User: The target is ribonuclease VapC from the Terrabacteria group.

Target sequence: MFLLDTNVISELFRPIPNPAVLAWYDQTPKRELFLSAITVAELDQGVALLPEGRRKEGLRAAVTTLVEMDFRDRVLSFDLEAAWQYGVLVEARSRQGLSVSVNDALIAAIALSRRCVVVTRNQKDFCGVAALQIFNPFEAAESGDADGSDD

Starting minibinder: DLILVALFFKDRKGRRFRVRIFMNESDPEKYRVEISPGGGPVREKKSKRPVPGGEPLPPREVKKSEVADENGKNDKDKIKKLVEEIIDEYQ

The two are predicted to dock like this:
Amino acid sequence: MFLLDTNVISELFRPIPNPAVLAWYDQTPKRELFLSAITVAELDQGVALLPEGRRKEGLRAAVTTLVEMDFRDRVLSFDLEAAWQYGVLVEARSRQGLSVSVNDALIAAIALSRRCVVVTRNQKDFCGVAALQIFNPFEAAESGDADGSDD
Amino acid sequence: DLILVALFFKDRKGRRFRVRIFMNESDPEKYRVEISPGGGPVREKKSKRPVPGGEPLPPREVKKSEVADENGKNDKDKIKKLVEEIIDEYQ
Repeated sequence: MFLLDTNVISELFRPIPNPAVLAWYDQTPKRELFLSAITVAELDQGVALLPEGRRKEGLRAAVTTLVEMDFRDRVLSFDLEAAWQYGVLVEARSRQGLSVSVNDALIAAIALSRRCVVVTRNQKDFCGVAALQIFNPFEAAESGDADGSDD
Repeated sequence: DLILVALFFKDRKGRRFRVRIFMNESDPEKYRVEISPGGGPVREKKSKRPVPGGEPLPPREVKKSEVADENGKNDKDKIKKLVEEIIDEYQ
């Protein structure tokens, strides 16, 4: 299961998205692609803070349609199981002296509870969590080199 | 033009497409549909051509009513129908 963060989803709205991100997203089974409710809230917030006008309304429509059509029934909530992961994860990061973003901690807790790989452009925002798997599709050489030869 | 829809669509045959729909700023009742066949990097075998699906379909101009409901909101069933019809024309 892949849990996509805001930066990965926002790439889909660019006129010319990063080809590696597109290739990864397109070749990944749709049933394996998830959003957290935290990511949906971040997407909605980004639109809500735009100046009033046609661009804001267009992006609102695009975000709503994406979530409801591409991710229906694949939006993961911060539930009780995630809540038990949250405390452990925050403590581990504090011991390492790492700053803690509340939203990143919530996303990481969901990913740990559901055994998801966090898919993000900013892997350093999730570093220091030993059990957390992270993948950055913006860096074309990461998994592709190993898989292209050995699979 | 202003983006209204950005989706990764899977048709009835399991083929994947990137769909984007834009509003024409000069005429908000006209929408432009861009469909690119999906697929990761396609490794061409020496004896075979690339799989069809890397080339974008010609852009389509459609009416807002083919995408949106009577309230002007994107309609999921209309979008699915429209995209399937366009893809089927390029069988």

Model: All structures and outcomes here are computed predictions, untested by experiment.

User: Binder F8, on the first strand, rests against target L12, L22 and Y25, and its backbone hydrogen-bonds to D70. Briefly: F to V at position 8 and predicted binding?

Model: Impairs it. No reliable binding pose emerges, perhaps because valine is too short to reach that patch. The starting design remains the reference, the best so far.

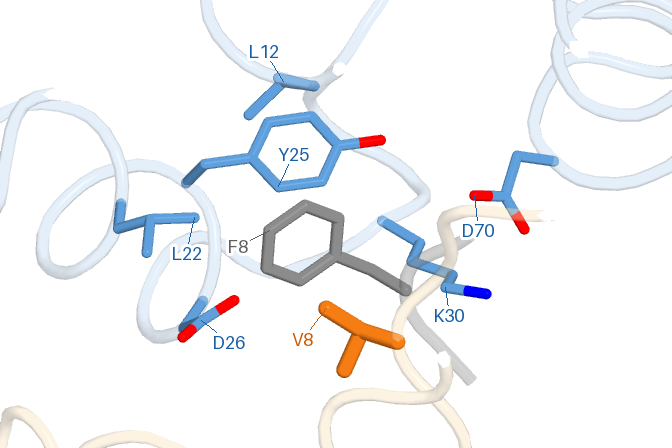
F to V at position 8 near target L12, L22, Y25 and D70, with the old side chain gray, the new one orange and target residues blue. Here and below, any dashes link polar atoms that lie close in one sampled model; some don't hold up in repeat predictions, and the text doesn't count them.

User: Binder R43, in a loop, has no lasting target contact. Is the variant with R to N at position 43 predicted to bind more strongly?

Model: No, it appears comparable, so the reference stands. Binder R16 gains a salt bridge with target D26, but the asparagine itself stays out of the interface.

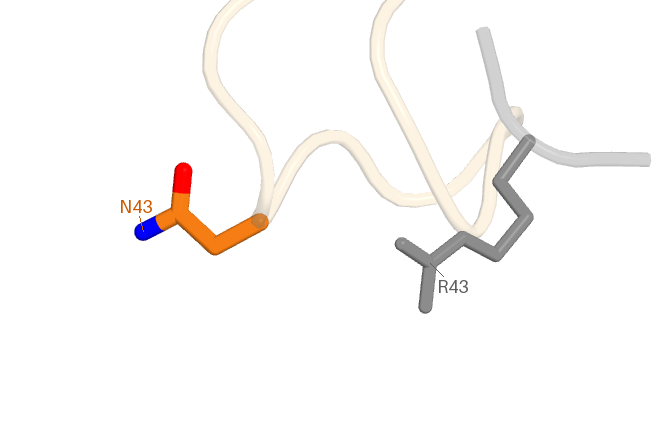
R to N at position 43, with no target residue close enough to draw.

User: Binder K46, another loop residue, also sits clear of the target. Does K to L at position 46 improve predicted binding, or is it a liability?

Model: Neither; it's neutral, and lysine stays. Leucine finds no steady partner either, which probably explains the indifference.

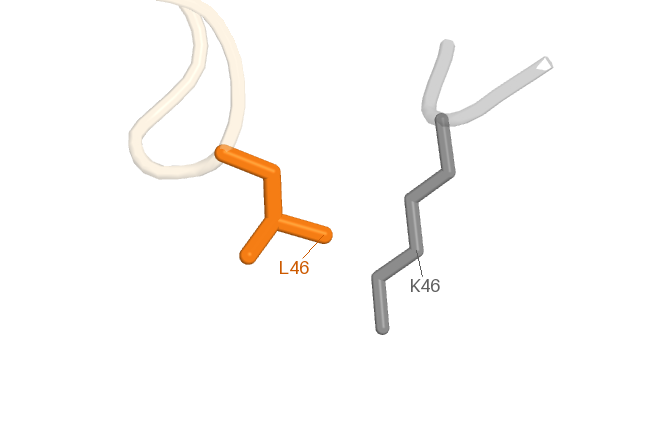
K to L at position 46, with no target residue within drawing range.

User: Binder I79, on the helix, leans on target M69. How does I to V at position 79 alter modelled recognition?

Model: Recognition worsens, so isoleucine stays. The variant has no dependable pose. Valine is one carbon smaller and may fall short of the methionine.

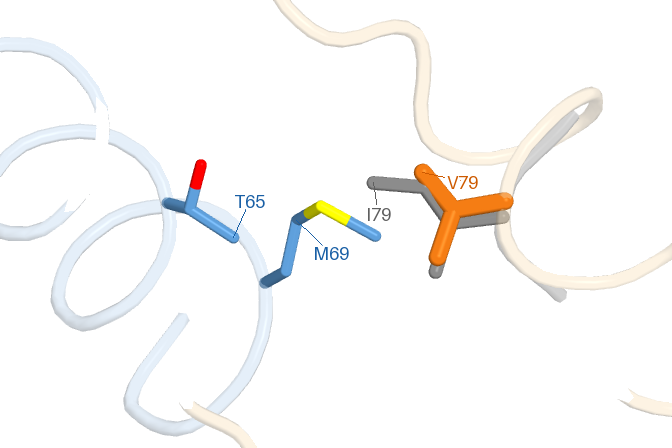
I to V at position 79, beside target T65 and M69.

User: Binder L4, on the first strand, lies against target G58 and shares a backbone hydrogen bond with A62. Does L to T at position 4 push predicted affinity up or down?

Model: Up, and this becomes the reference. Threonine keeps the A62 bond but leaves G58, while binder N24 gains a backbone hydrogen bond to target R54. Threonine favors strands and may steady this one, though the contacts don't settle the cause.

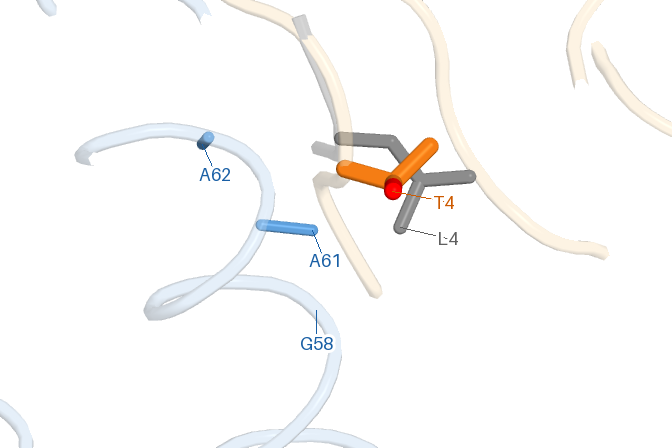
L to T at position 4, beside target G58, A61 and A62.

User: Binder G38, in a loop, only grazes target D26. Would the variant with G to L at position 38 be expected to outcompete the reference?

Model: Yes, plausibly it would, and it is carried forward. Leucine settles against target Y25 and D26, probably covering surface that glycine leaves bare. Binder R18 also meets target F13, while binder N74 loses its hydrogen bond to T65.

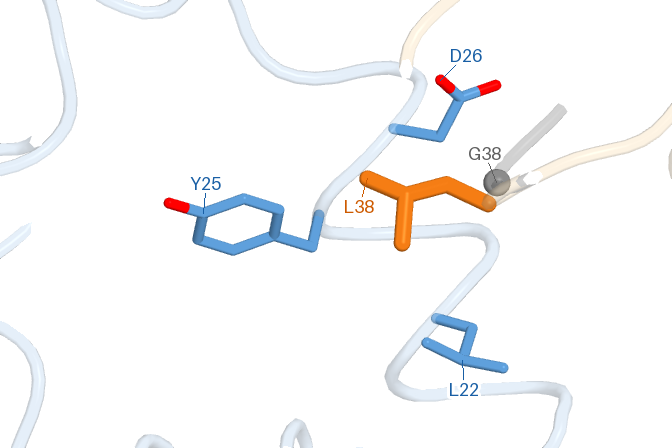
G to L at position 38, beside target L22, Y25 and D26.

User: Binder F8 now touches target L12, F13, Y25, L66 and D70. Briefly: F to M at position 8 and predicted binding?

Model: No real effect, so phenylalanine stays. The binder shifts, placing methionine against target Y25 and D26 while keeping the backbone bond to D70. Binder R16 loses hydrogen bonds, but a new salt bridge from binder R18 to D26 may compensate.

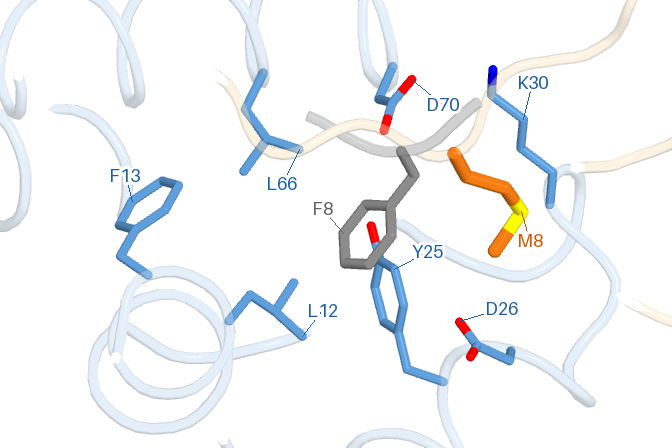
M replacing F at position 8, among target L12, F13, Y25, D26, L66 and D70.

User: Starting from that same phenylalanine and its contacts, is the variant with F to Q at position 8 predicted to bind more strongly?

Model: No, it appears comparable, and the reference holds. After a similar shift, glutamine touches target Y25, hydrogen-bonds to D26 and keeps the D70 backbone bond. Reach may matter more than aromaticity here, although valine's result comes from an earlier reference.

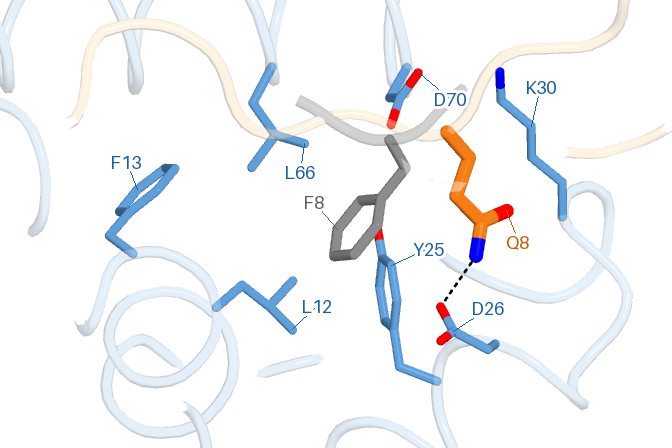
Q replacing F at position 8, among target L12, F13, Y25, D26, L66 and D70.

User: Binder R18, on the second strand, hydrogen-bonds to the backbone of target L12, R14 and P15, and touches F13 and P17. Does R to W at position 18 improve predicted binding, or is it a liability?

Model: It's a major liability, and arginine stays. Tryptophan lies against target L12 and L22 in a shifted pose, without those bonds. Its ring probably cannot replace arginine's fan of donors to the backbone carbonyls.

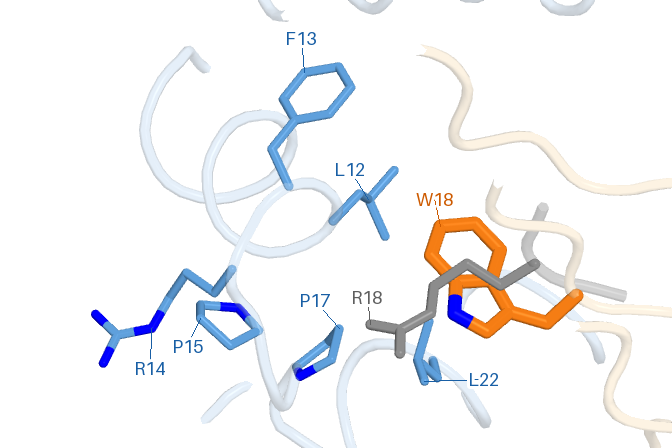
R to W at position 18, near target L12, R14, P15 and L22.

User: Binder R20, on the same strand, rests on target F13. How does R to H at position 20 alter modelled recognition?

Model: Recognition worsens, so the replacement is dropped. Histidine still touches F13, and binder R16 loses a hydrogen bond to the target's D26 backbone. The contacts offer no clear explanation.

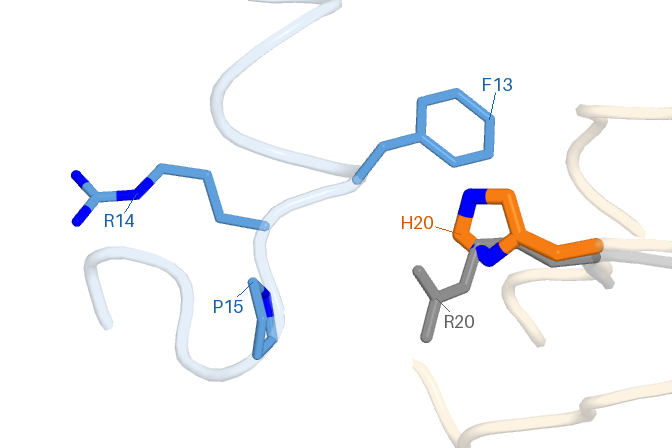
R to H at position 20, beside target F13, R14 and P15.

User: Binder L38 covers target Y25 and D26. Does L to Y at position 38 push predicted affinity up or down?

Model: Down, so leucine stays. Tyrosine touches target L22 and D26 but leaves Y25, and binder R16 loses its bonds to the Y25 and D26 backbone. The site seems to suit something larger than glycine but smaller than tyrosine.

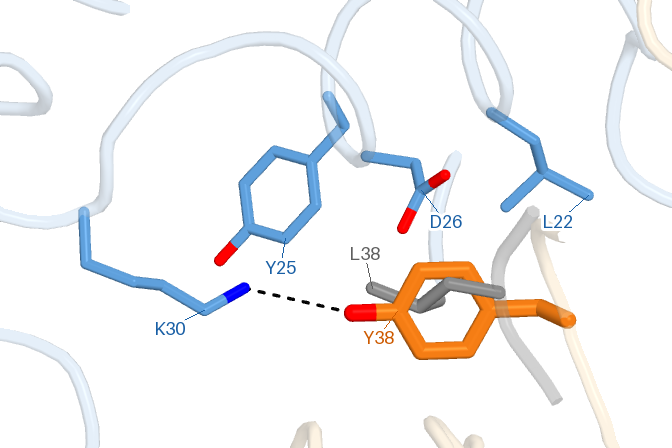
L to Y at position 38, beside target L22, Y25 and D26.

User: Binder R18 still bonds to the backbone of target L12, R14 and P15. Would the variant with R to E at position 18 be expected to outcompete the reference?

Model: No, plausibly it would lose by a wide margin, so it is discarded. The binder docks differently, and glutamate has no stable target contact. A carboxylate cannot donate hydrogen bonds to carbonyls, which again suggests that arginine's donors matter.

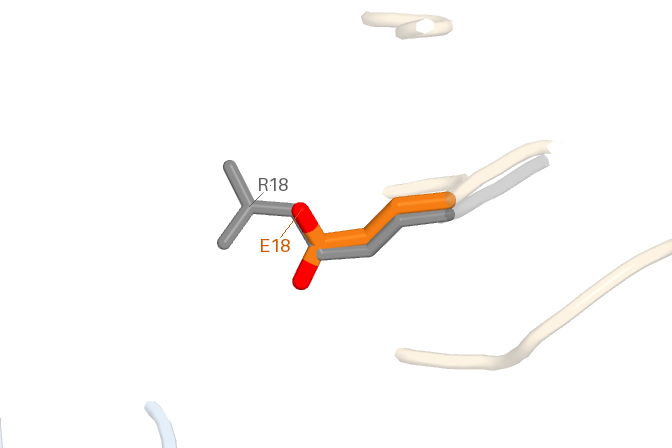
R to E at position 18, with no target residue near enough to show.

User: Binder L7, on the first strand, touches target M69. Briefly: L to V at position 7 and predicted binding?

Model: Improves it, giving a new reference. Valine touches both T65 and M69. Binder I79 and K80 also meet M69, and binder N74 regains its bond to T65. The smaller side chain may let the binder's helix sit closer.

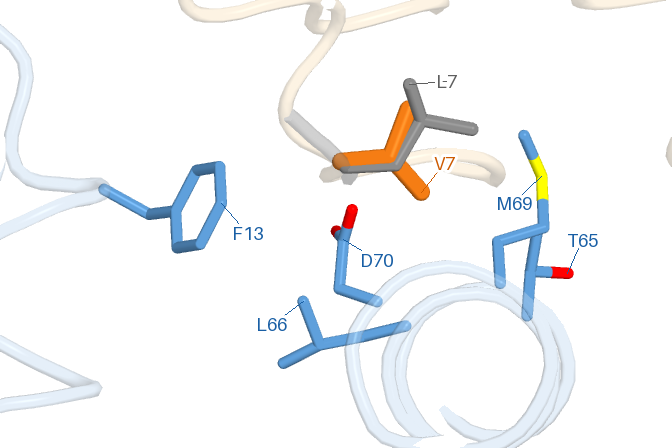
L to V at position 7, near target F13, T65 and M69.

User: Binder T4 has its backbone bond with target A62, while binder K76, on the helix, touches target M69 and lies near positively charged R72. Is the variant with T to L at position 4 and K to Y at position 76 predicted to bind more strongly?

Model: Yes, it appears to, and both are kept. Tyrosine spreads over target T65, E68 and M69, removing the like-charge pairing. The pose shifts, so leucine rests on A62 and binder V5 takes over the backbone bond. Charge relief and broader packing may help, but neither replacement can be credited alone.

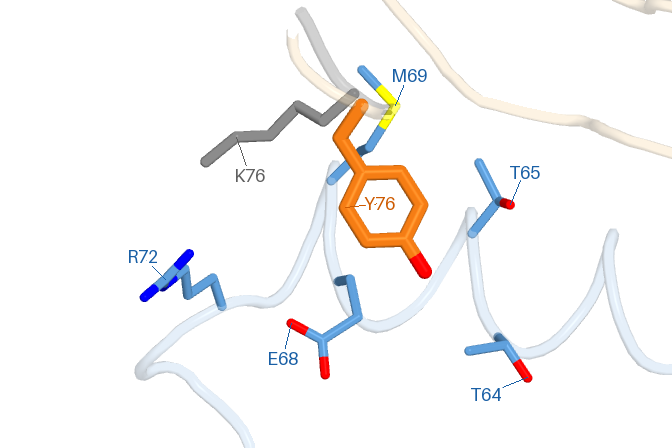
K to Y at position 76, near target T65, E68, M69 and R72.

User: Binder R16, on the second strand, lies against target Y25 and hydrogen-bonds to the backbone of Y25 and T28. Does R to S at position 16 improve predicted binding, or is it a liability?

Model: It's a severe liability, and arginine stays. Serine hydrogen-bonds to target D26 instead, and the pose shifts. It is probably too short to reach arginine's backbone partners.

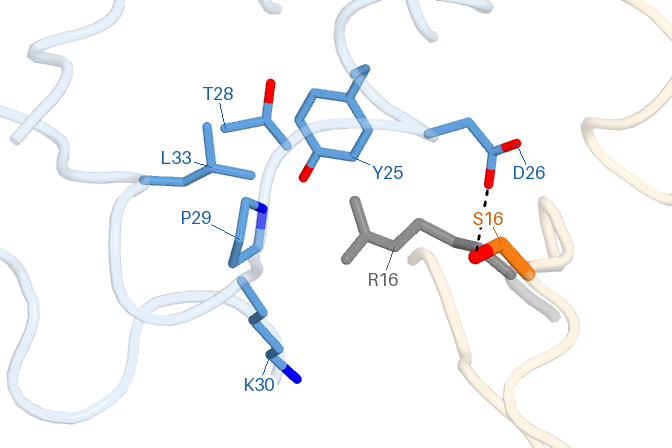
R to S at position 16, near target Y25, D26 and T28.

User: Which design is best overall?

Model: It carries L to V at position 7, G to L at position 38 and K to Y at position 76, with position 4 back to leucine. It is predicted to bind far better than the start, with a confidently modelled interface.

Final sequence: DLILVAVFFKDRKGRRFRVRIFMNESDPEKYRVEISPLGGPVREKKSKRPVPGGEPLPPREVKKSEVADENGKNDYDKIKKLVEEIIDEYQ

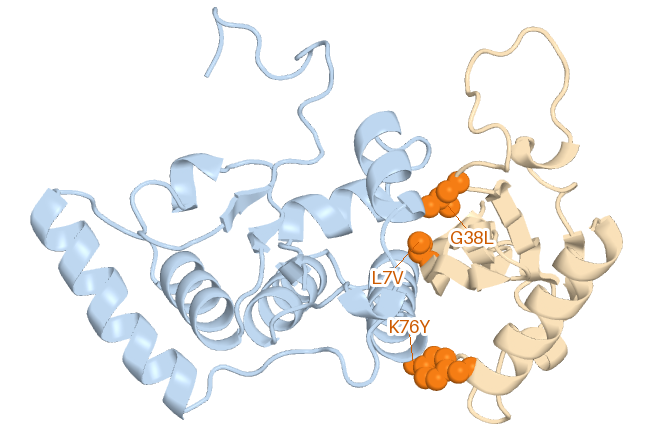
The final complex, with the target pale blue, the binder pale orange and side chains that differ from the start as orange spheres.

User: What does this target want from a binder?

Model: The predictions favor arginines at binder positions 16 and 18, donating hydrogen bonds to the target backbone at Y25 and T28, and at L12, R14 and P15, respectively. The first strand supplies a backbone bond to target A62 and hydrophobic packing. In the final pose, binder V7 meets F13, F8 meets M69, and F9 occupies the patch around L12, Y25 and L66 that F8 holds earlier.

Around these, the predictions favor a compact valine at 7, a mid-sized leucine at 38 over target Y25 and D26, and isoleucine at 79 against M69. Tyrosine at 76 fits along target T65 to M69, though its own contribution is uncertain.

They argue against replacing either anchoring arginine, and against valine at 8 or 79, histidine at 20 and tyrosine at 38. The replacements at loop positions 43 and 46, away from the target, bring no predicted gain.